# An antibody Fv against an EthD domain-containing protein from Actinomycetota

Target sequence: MSRNLYLVFSEKPESLTTDEYHRWYVDHAQENIESPGFVSAQRYVVQEIANSEPVGPEEHLSLYEYEGDMSTWRTDLTRRIKEGDVVLPDFFKDIKFMSFRCEPTGGLLVPKTH

Starting Fv, numbered sequentially along each chain: VH: DVQLQESGPSLVKPSQTLSLTCSVTGDSITSDFWSWIRKFPGNRLEYMGYVIQNGYAHYNPSLKSRISITRDTSKNQYYLDLNSVTTEDTATYYCANFDGEYWGQGTLVTVSA VL: DIVLTQSPATLSVTPGNSVSLSCRASQSIESFLHWYQQKSHESPRLLIKYASELQSGIPSRFSGSGSGTDFTLSINSVETEDFGMYFCQQDDAVPFTFGGGTKLEIK

In silico complex, binder last:
Amino acid sequence: MSRNLYLVFSEKPESLTTDEYHRWYVDHAQENIESPGFVSAQRYVVQEIANSEPVGPEEHLSLYEYEGDMSTWRTDLTRRIKEGDVVLPDFFKDIKFMSFRCEPTGGLLVPKTH
Amino acid sequence: DVQLQESGPSLVKPSQTLSLTCSVTGDSITSDFWSWIRKFPGNRLEYMGYVIQNGYAHYNPSLKSRISITRDTSKNQYYLDLNSVTTEDTATYYCANFDGEYWGQGTLVTVSA
Amino acid sequence: DIVLTQSPATLSVTPGNSVSLSCRASQSIESFLHWYQQKSHESPRLLIKYASELQSGIPSRFSGSGSGTDFTLSINSVETEDFGMYFCQQDDAVPFTFGGGTKLEIK
């Protein structure tokens, strides 16, 4: 079974420092991957390279690997939020998100040499 | 049992703000996500938006400049405000929980001069 | 916007026969597809969540199948209380959208 990616780009809220945002997001990402189907999460700081066009929130990336359908995660996370096991902070409403579900189009390519 | 009831005016003039209330009984409004959906003449349904547990709202982009969904946890109510209405906003308005398990009866709002 | 195309627009059936209703999405929505029934002067009633999950209190003659772009609601041995409108709805991407509906009517 190939692994899919869930990519979440964001801009931190003005109310937090970058360090505070990173620290909170590590815990948030850990909570997300506890749902069935998720394999891992990796966070990145995003840097725009020359001659690219900005297309929305680009400061931070959370990259999740998952298997199966995201409906399992949405159902599980929604339940945990409704039950109070996962609490979204007040500043959550101030985060700008852009997210994508990505499926692989083929096998993993590796260098042919050595 | 969870029950939802829409209330508000049935007639609104063009350019005014349409304001509706959804009263929730049988559960706390903070225990779920809550939606507004409308049905136009001719059986076309439109998902207007929803509010999540901490009060953050998500809106249909076609309505984003005109719509506000808010709540009052002390009254166990949530609200729809739709600004600058036209006759195109004539519809039956429903409140519902996010998962679609519970719906209000619906309220017909007519926008007419 | 994700367009959900329902077919047929109207389906006439004699009670006791089985039917299938189609919903096609303009792009993959995985299993984020839900089915509602709405009778005249009533609120929508949730039948199926996530393409195939039958909801509590819904008769077992209803079932859903499909994933990606092609989805089907099946009703085995239609009963007279089943006549009305059926809508599919997706919540994969904002804006969440409904299909145009299929009217199930007595033949």

Every structure and outcome described here is a computed prediction, and none rests on a binding measurement.

## The aromatic residues of CDR-H1 and CDR-L1

Trial 1 makes heavy-chain F33→Y in the starting design, our template for now. This phenylalanine rests against I81 in a target helix. The substitution is predicted to impair binding, and the model cannot place the variant with confidence. The added hydroxyl may be unwelcome against a nonpolar side chain.

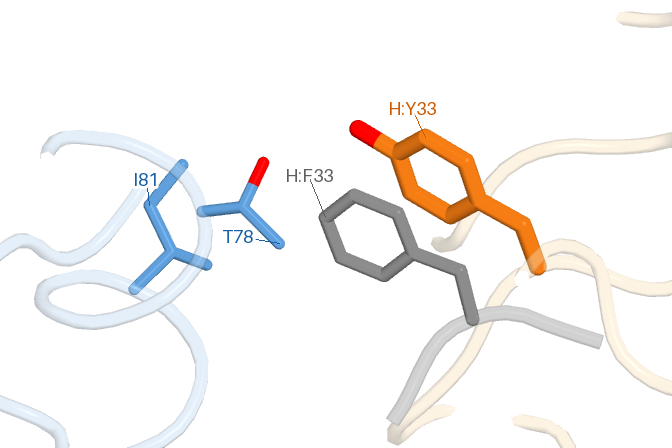
Heavy-chain F33→Y near target T78 and I81, with the old side chain gray, the new one orange and target residues blue. The close-ups each come from a single predicted structure, whose polar contacts are dashed; the text follows the consensus of the predictions, so the two can differ.

Trial 2 combines heavy-chain S31→G and D32→Y with light-chain Y50→F. S31 grazes target K82, D32 forms a salt bridge with it, and Y50 lies against target S71. The modelled interface deteriorates, leaving no reliable pose. Losing the charge pair is a plausible cause, though the three effects cannot be separated.

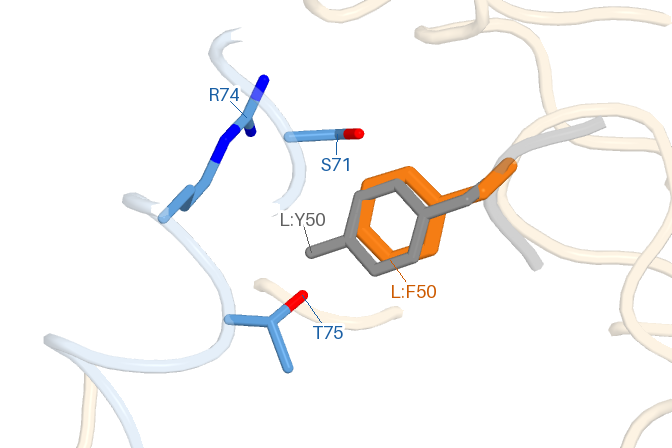
Light-chain Y50→F near target S71, R74 and T75.

In trial 3, light-chain F32→W enlarges a ring that sits against target M70, S71 and R74. The variant ranks worse. Its placement is uncertain, so there are no contacts to explain why.

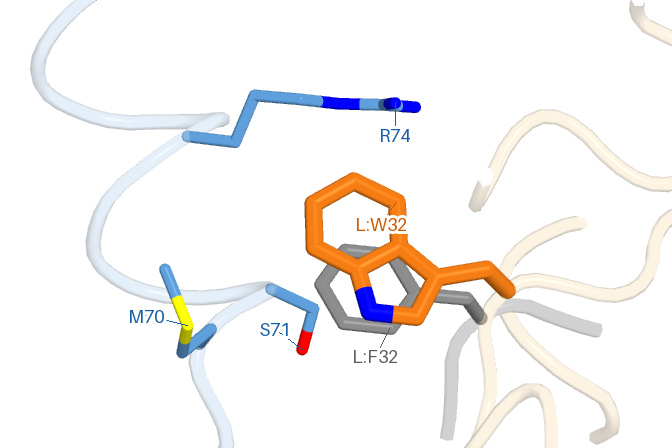
Light-chain F32→W beside target M70, S71 and R74.

Trial 4 brings together heavy-chain F33→H, at the contact with target I81, and light-chain S28→E and E30→Y. S28 only brushes target R101. E30 pairs with that arginine and hydrogen-bonds to the target's M70 backbone, although it lies near the acidic D69 and E103. The set is predicted to be deleterious, and no dependable pose emerges. A more polar ring or the removal of the salt bridge could each contribute.

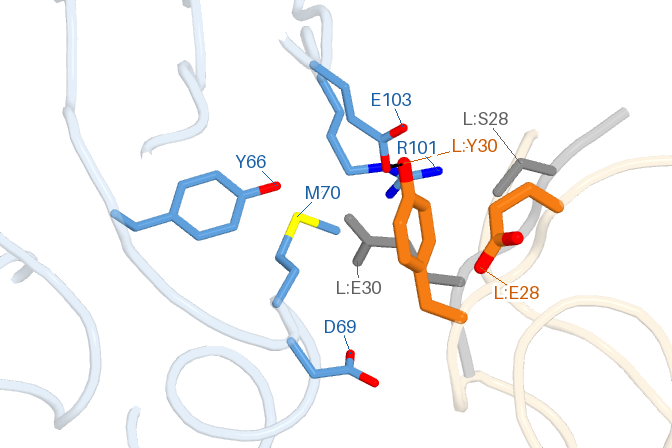
Light-chain E30→Y and S28→E near target D69, M70, R101 and E103.

## The light-chain loops and their neighbors across the interface

Trial 5 makes light-chain S28→D, S31→R and D91→E. S28 is at the edge of target R101, S31 hydrogen-bonds to target D69 and S71, and D91 holds target R74 through a salt bridge and a backbone hydrogen bond. The modelled interface improves, and this design becomes the template.

D28 gains a backbone hydrogen bond to R101 despite the nearby charge of target E103, R31 keeps the bond to S71, and E91 keeps both links to R74. Heavy-chain F33, N54 and Y56 gain packing on target K82, L88 and F92 respectively, while heavy-chain D32 loses its packing on K82. The whole Fv may be seated a little differently, and no single substitution can take the credit.

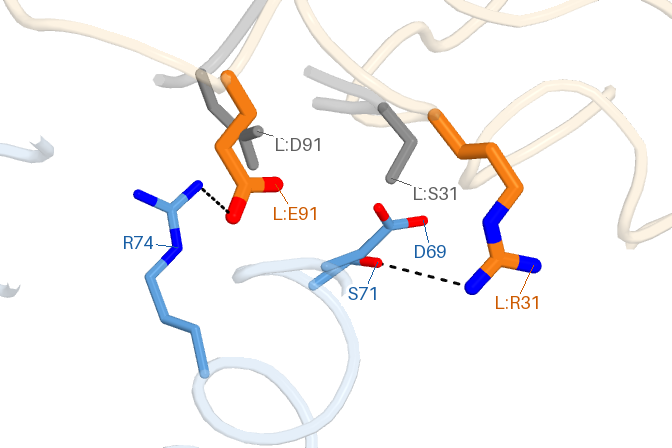
Light-chain S31→R and D91→E with target D69, S71 and R74.

Trial 6 tests heavy-chain F33→L, where the ring now covers target T78, I81 and K82. By the model, the variant is less likely to bind. Leucine barely reaches T78, which suggests that this helical face needs the breadth of a phenyl ring as well as its nonpolar character.

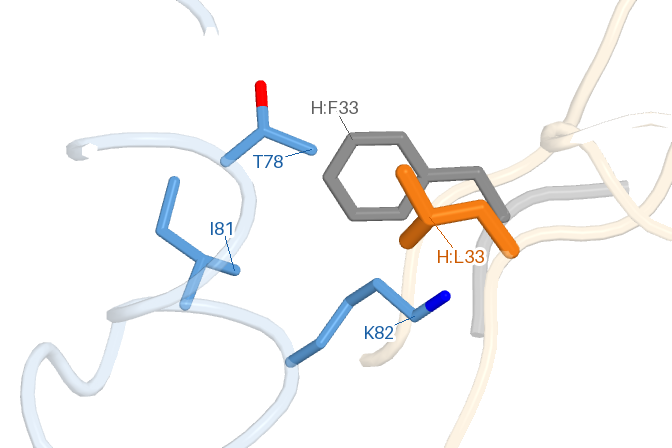
Heavy-chain F33→L facing target T78, I81 and K82.

Trial 7 joins heavy-chain Y56→H to light-chain D28→I and Y50→W. Y56 lies against target F92, K93 and F97, D28 has its backbone bond to target R101, and Y50 now rests on target T75. The combination is predicted to be neutral, so the template stays. H56 makes no lasting contact, I28 only skims R101, W50 packs on target S71, and heavy-chain N54 comes off target L88. Either the lost contacts matter little or the tryptophan compensates.

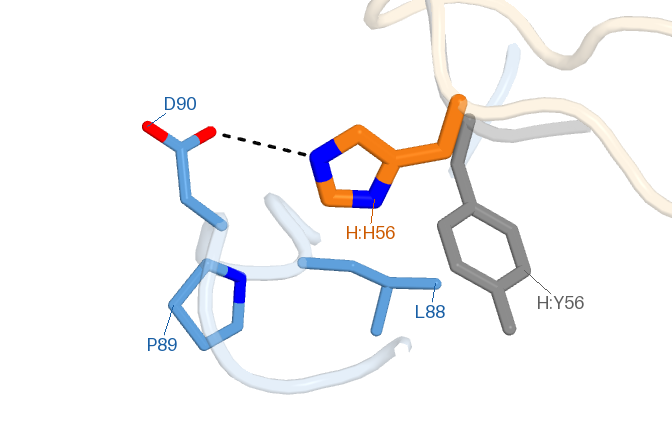
Heavy-chain Y56→H near target L88, P89 and D90, with the old binder laid onto the new pose.

## CDR-H2 and the surface around target I81

In trial 8, heavy-chain Q53→Y replaces a glutamine that packs on target I81 and hydrogen-bonds to its backbone. The design ranks far worse and has no trustworthy pose. A rigid, bulky ring may not fit so close to the target's main chain.

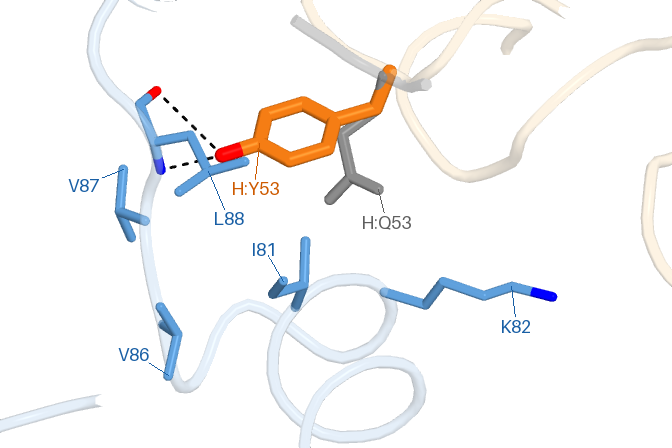
Heavy-chain Q53→Y near target I81, K82 and L88.

Trial 9 makes heavy-chain F33→L and I52→T with light-chain F32→G. F33 covers target T78, I81 and K82, I52 touches target F92, and F32 covers target M70, S71 and R74. The set is predicted to impair binding severely, and the model finds no convincing placement. F33→L alone ranks worse, and stripping nonpolar surface from both chains probably compounds the loss.

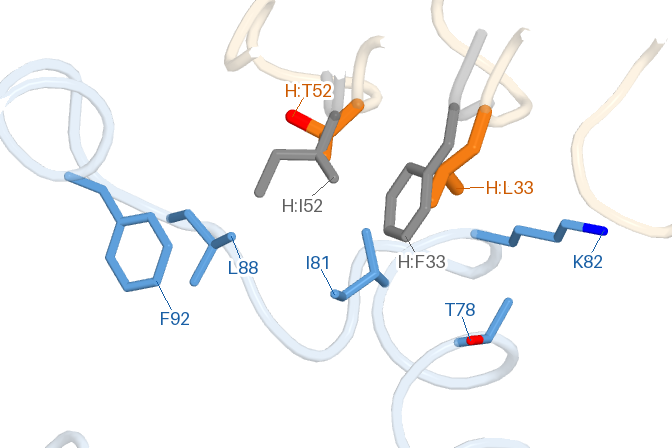
Heavy-chain F33→L and I52→T near target T78, I81, K82 and F92.

Trial 10 makes heavy-chain Q53→A, again at the residue bonded to the backbone of target I81. The substitution is predicted to be neutral and is not kept. Alanine hardly touches I81, so the glutamine's contacts appear dispensable, and the trouble with tyrosine is more likely its bulk.

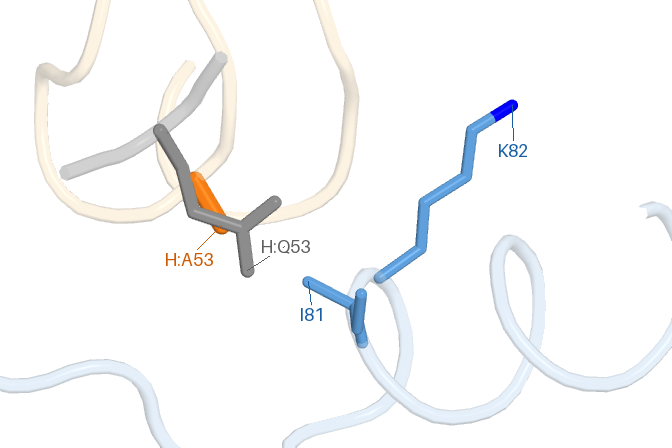
Heavy-chain Q53→A beside target I81 and K82.

Trial 11 tests heavy-chain H58→Q, at a CDR-H2 position with no persistent target contact. The substitution is predicted to be beneficial and joins the template. Glutamine makes no steady contact either, and heavy-chain N54 loses its packing on target L88, so the contacts do not account for the gain.

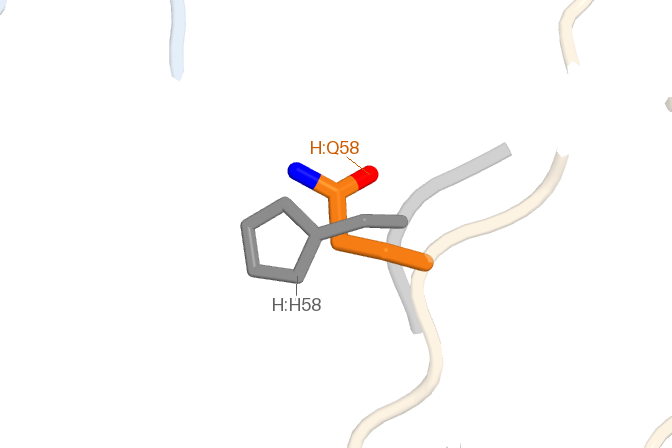
Heavy-chain H58→Q, with no target residue close enough to be drawn.

## The contacts around target K82, R74 and R101

Trial 12 combines heavy-chain D99→I with light-chain E30→D and Y50→K. D99, in CDR-H3, forms a salt bridge with target K82. E30 packs on target D69, M70 and R101, and Y50 on T75. The modelled interface deteriorates. I99 loses steady contact and K50 scarcely meets T75. D30 preserves the salt bridge to R101 and the hydrogen bond to the M70 backbone, but packs only on D69. Each position gives something up, so the cause is unresolved.

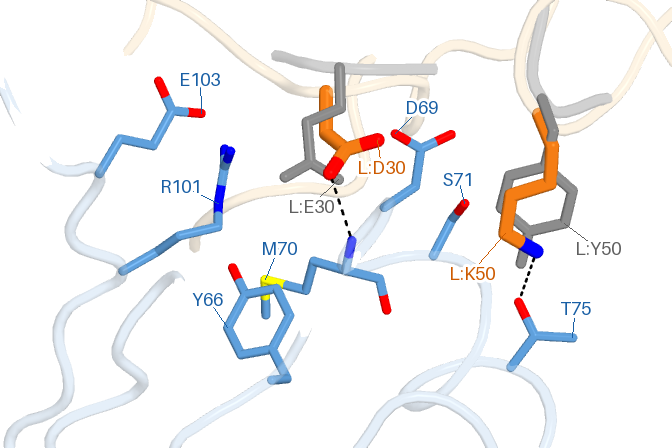
Light-chain E30→D and Y50→K near target D69, M70, T75 and R101.

Trial 13 makes light-chain F32→D, at the ring lying against target M70, S71 and R74. This is predicted to impair binding. Aspartate does form a hydrogen bond to S71 and a salt bridge to R74, and light-chain Y50 trades its packing on target T75 for a hydrogen bond. However, the ring's packing is gone, as is a bond from heavy-chain Q53 to the target's K82 backbone. The new polar contacts apparently cannot repay the loss of buried surface.

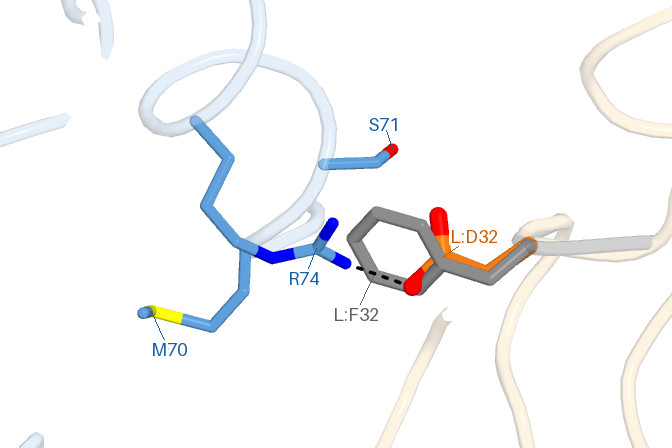
Light-chain F32→D with target M70, S71 and R74.

In trial 14, light-chain R31→S restores the starting residue where arginine now only grazes target D69. The variant ranks about the same, and the template keeps R31. Serine has no stable contact, suggesting that this position adds little and that the gain in trial 5 owes more to the other substitutions.

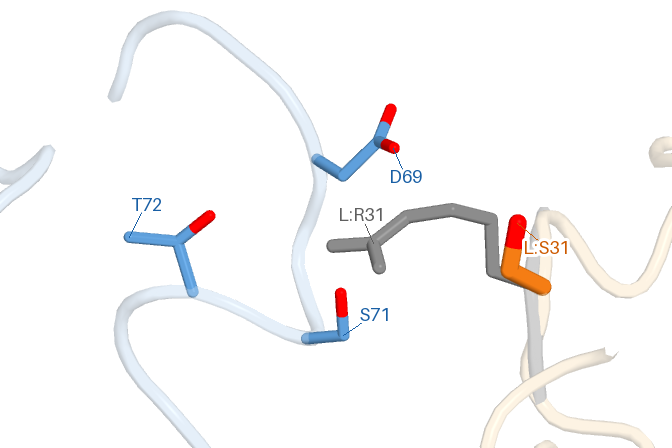
Light-chain R31→S near target D69, S71 and T72.

Trial 15 makes heavy-chain F33→M and N54→W with light-chain I29→D. F33 spans target T78, I81 and K82, N54 hydrogen-bonds to the target's P89 backbone, and I29 brushes target R101. By the model, this design is far less likely to bind, and its pose is unresolved. Losing the ring, crowding the target loop or placing a charge where isoleucine probably supports CDR-L1 could each be responsible.

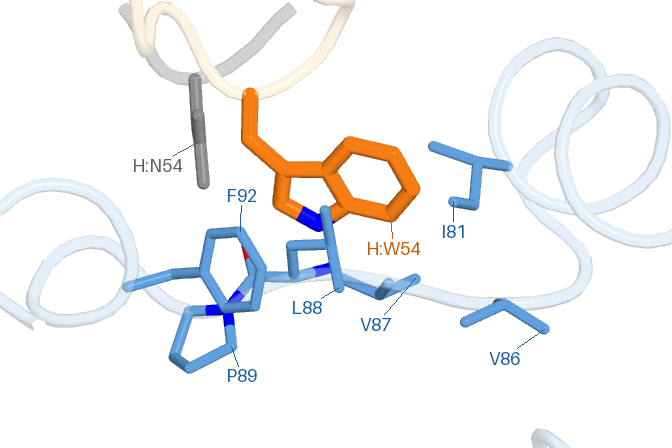
Heavy-chain N54→W near target L88, P89 and F92, with the variant laid onto the earlier design's pose.

Trial 16 combines heavy-chain D32→N and N54→S with light-chain F32→W. The original residues provide, in turn, a salt bridge to target K82, the bond to the P89 backbone and packing on M70, S71 and R74. The variant ranks worse. N32 barely meets K82, S54 packs on target L88 without the hydrogen bond, and heavy-chain Q53 loses its bond to the K82 backbone. W32 keeps its neighbors and adds target T75, so tryptophan can fit here, although neither design containing it is favored. The missing polar contacts may contribute.

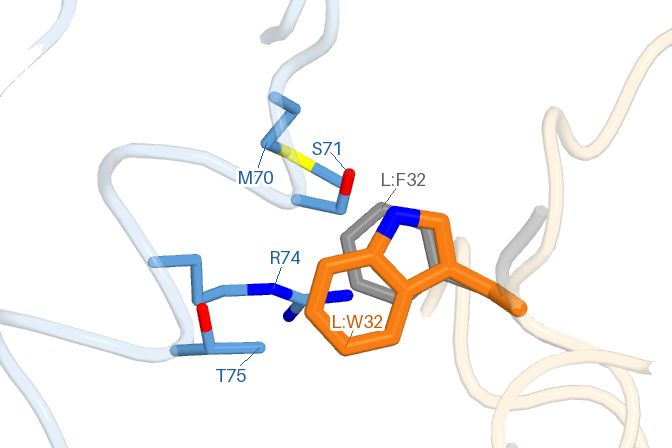
Light-chain F32→W against target M70, S71, R74 and T75.

Trial 17 tests light-chain D92→I in CDR-L3, where aspartate forms a salt bridge with target R101 and a backbone hydrogen bond to target R74. The substitution is predicted to improve binding and is kept. Isoleucine retains the backbone bond and packs on target M70 and R101, while light-chain E30 loses its packing on R101. Covering methionine and the arginine's aliphatic stem seems to be worth more than the charge pair.

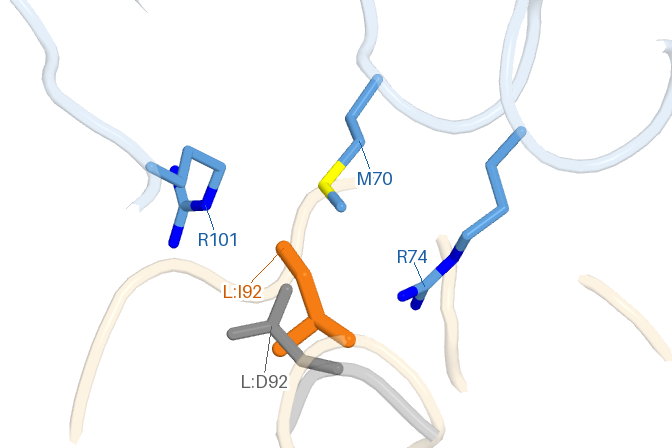
Light-chain D92→I with target M70, R74 and R101.

## The interface as a whole

The best design comes from trial 17 and carries heavy-chain H58→Q with light-chain S28→D, S31→R, D91→E and D92→I. It ranks far better than the start, although its predicted interface is only moderately confident.

Final Fv: VH: DVQLQESGPSLVKPSQTLSLTCSVTGDSITSDFWSWIRKFPGNRLEYMGYVIQNGYAQYNPSLKSRISITRDTSKNQYYLDLNSVTTEDTATYYCANFDGEYWGQGTLVTVSA VL: DIVLTQSPATLSVTPGNSVSLSCRASQDIERFLHWYQQKSHESPRLLIKYASELQSGIPSRFSGSGSGTDFTLSINSVETEDFGMYFCQQEIAVPFTFGGGTKLEIK

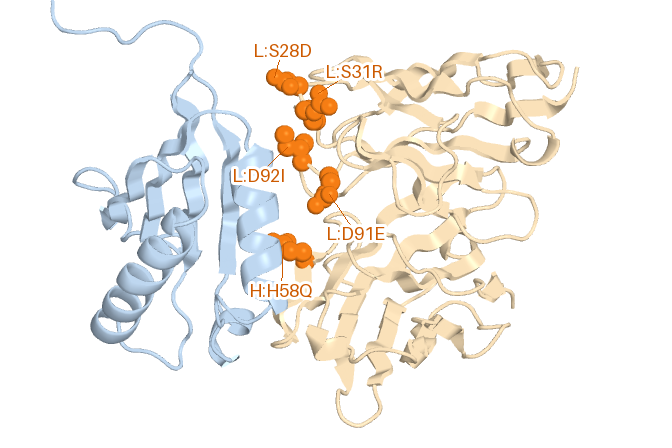
The final complex, with the target pale blue, the binder pale orange and side chains that differ from the start as orange spheres.

The predictions favor a phenylalanine on each chain: heavy-chain F33 over target T78, I81 and K82, and light-chain F32 over target M70, S71 and R74. Every design that replaces either ranks worse. They also favor a nonpolar side chain at light-chain 92, against target M70 and R101, and glutamine over histidine at heavy-chain 58, for reasons that remain unclear.

Around this core, heavy-chain D32 and D99 pair with target K82, heavy-chain N54 bonds to the backbone of the target's L88–P89 loop, and light-chain E91 makes a backbone bond to target R74. These look worth keeping, though none is tested alone. Light-chain 31 accepts serine or arginine, and heavy-chain 53 accepts glutamine or alanine. The model argues against a bulky ring at heavy-chain 53, and against giving up packing around target M70 to gain a salt bridge.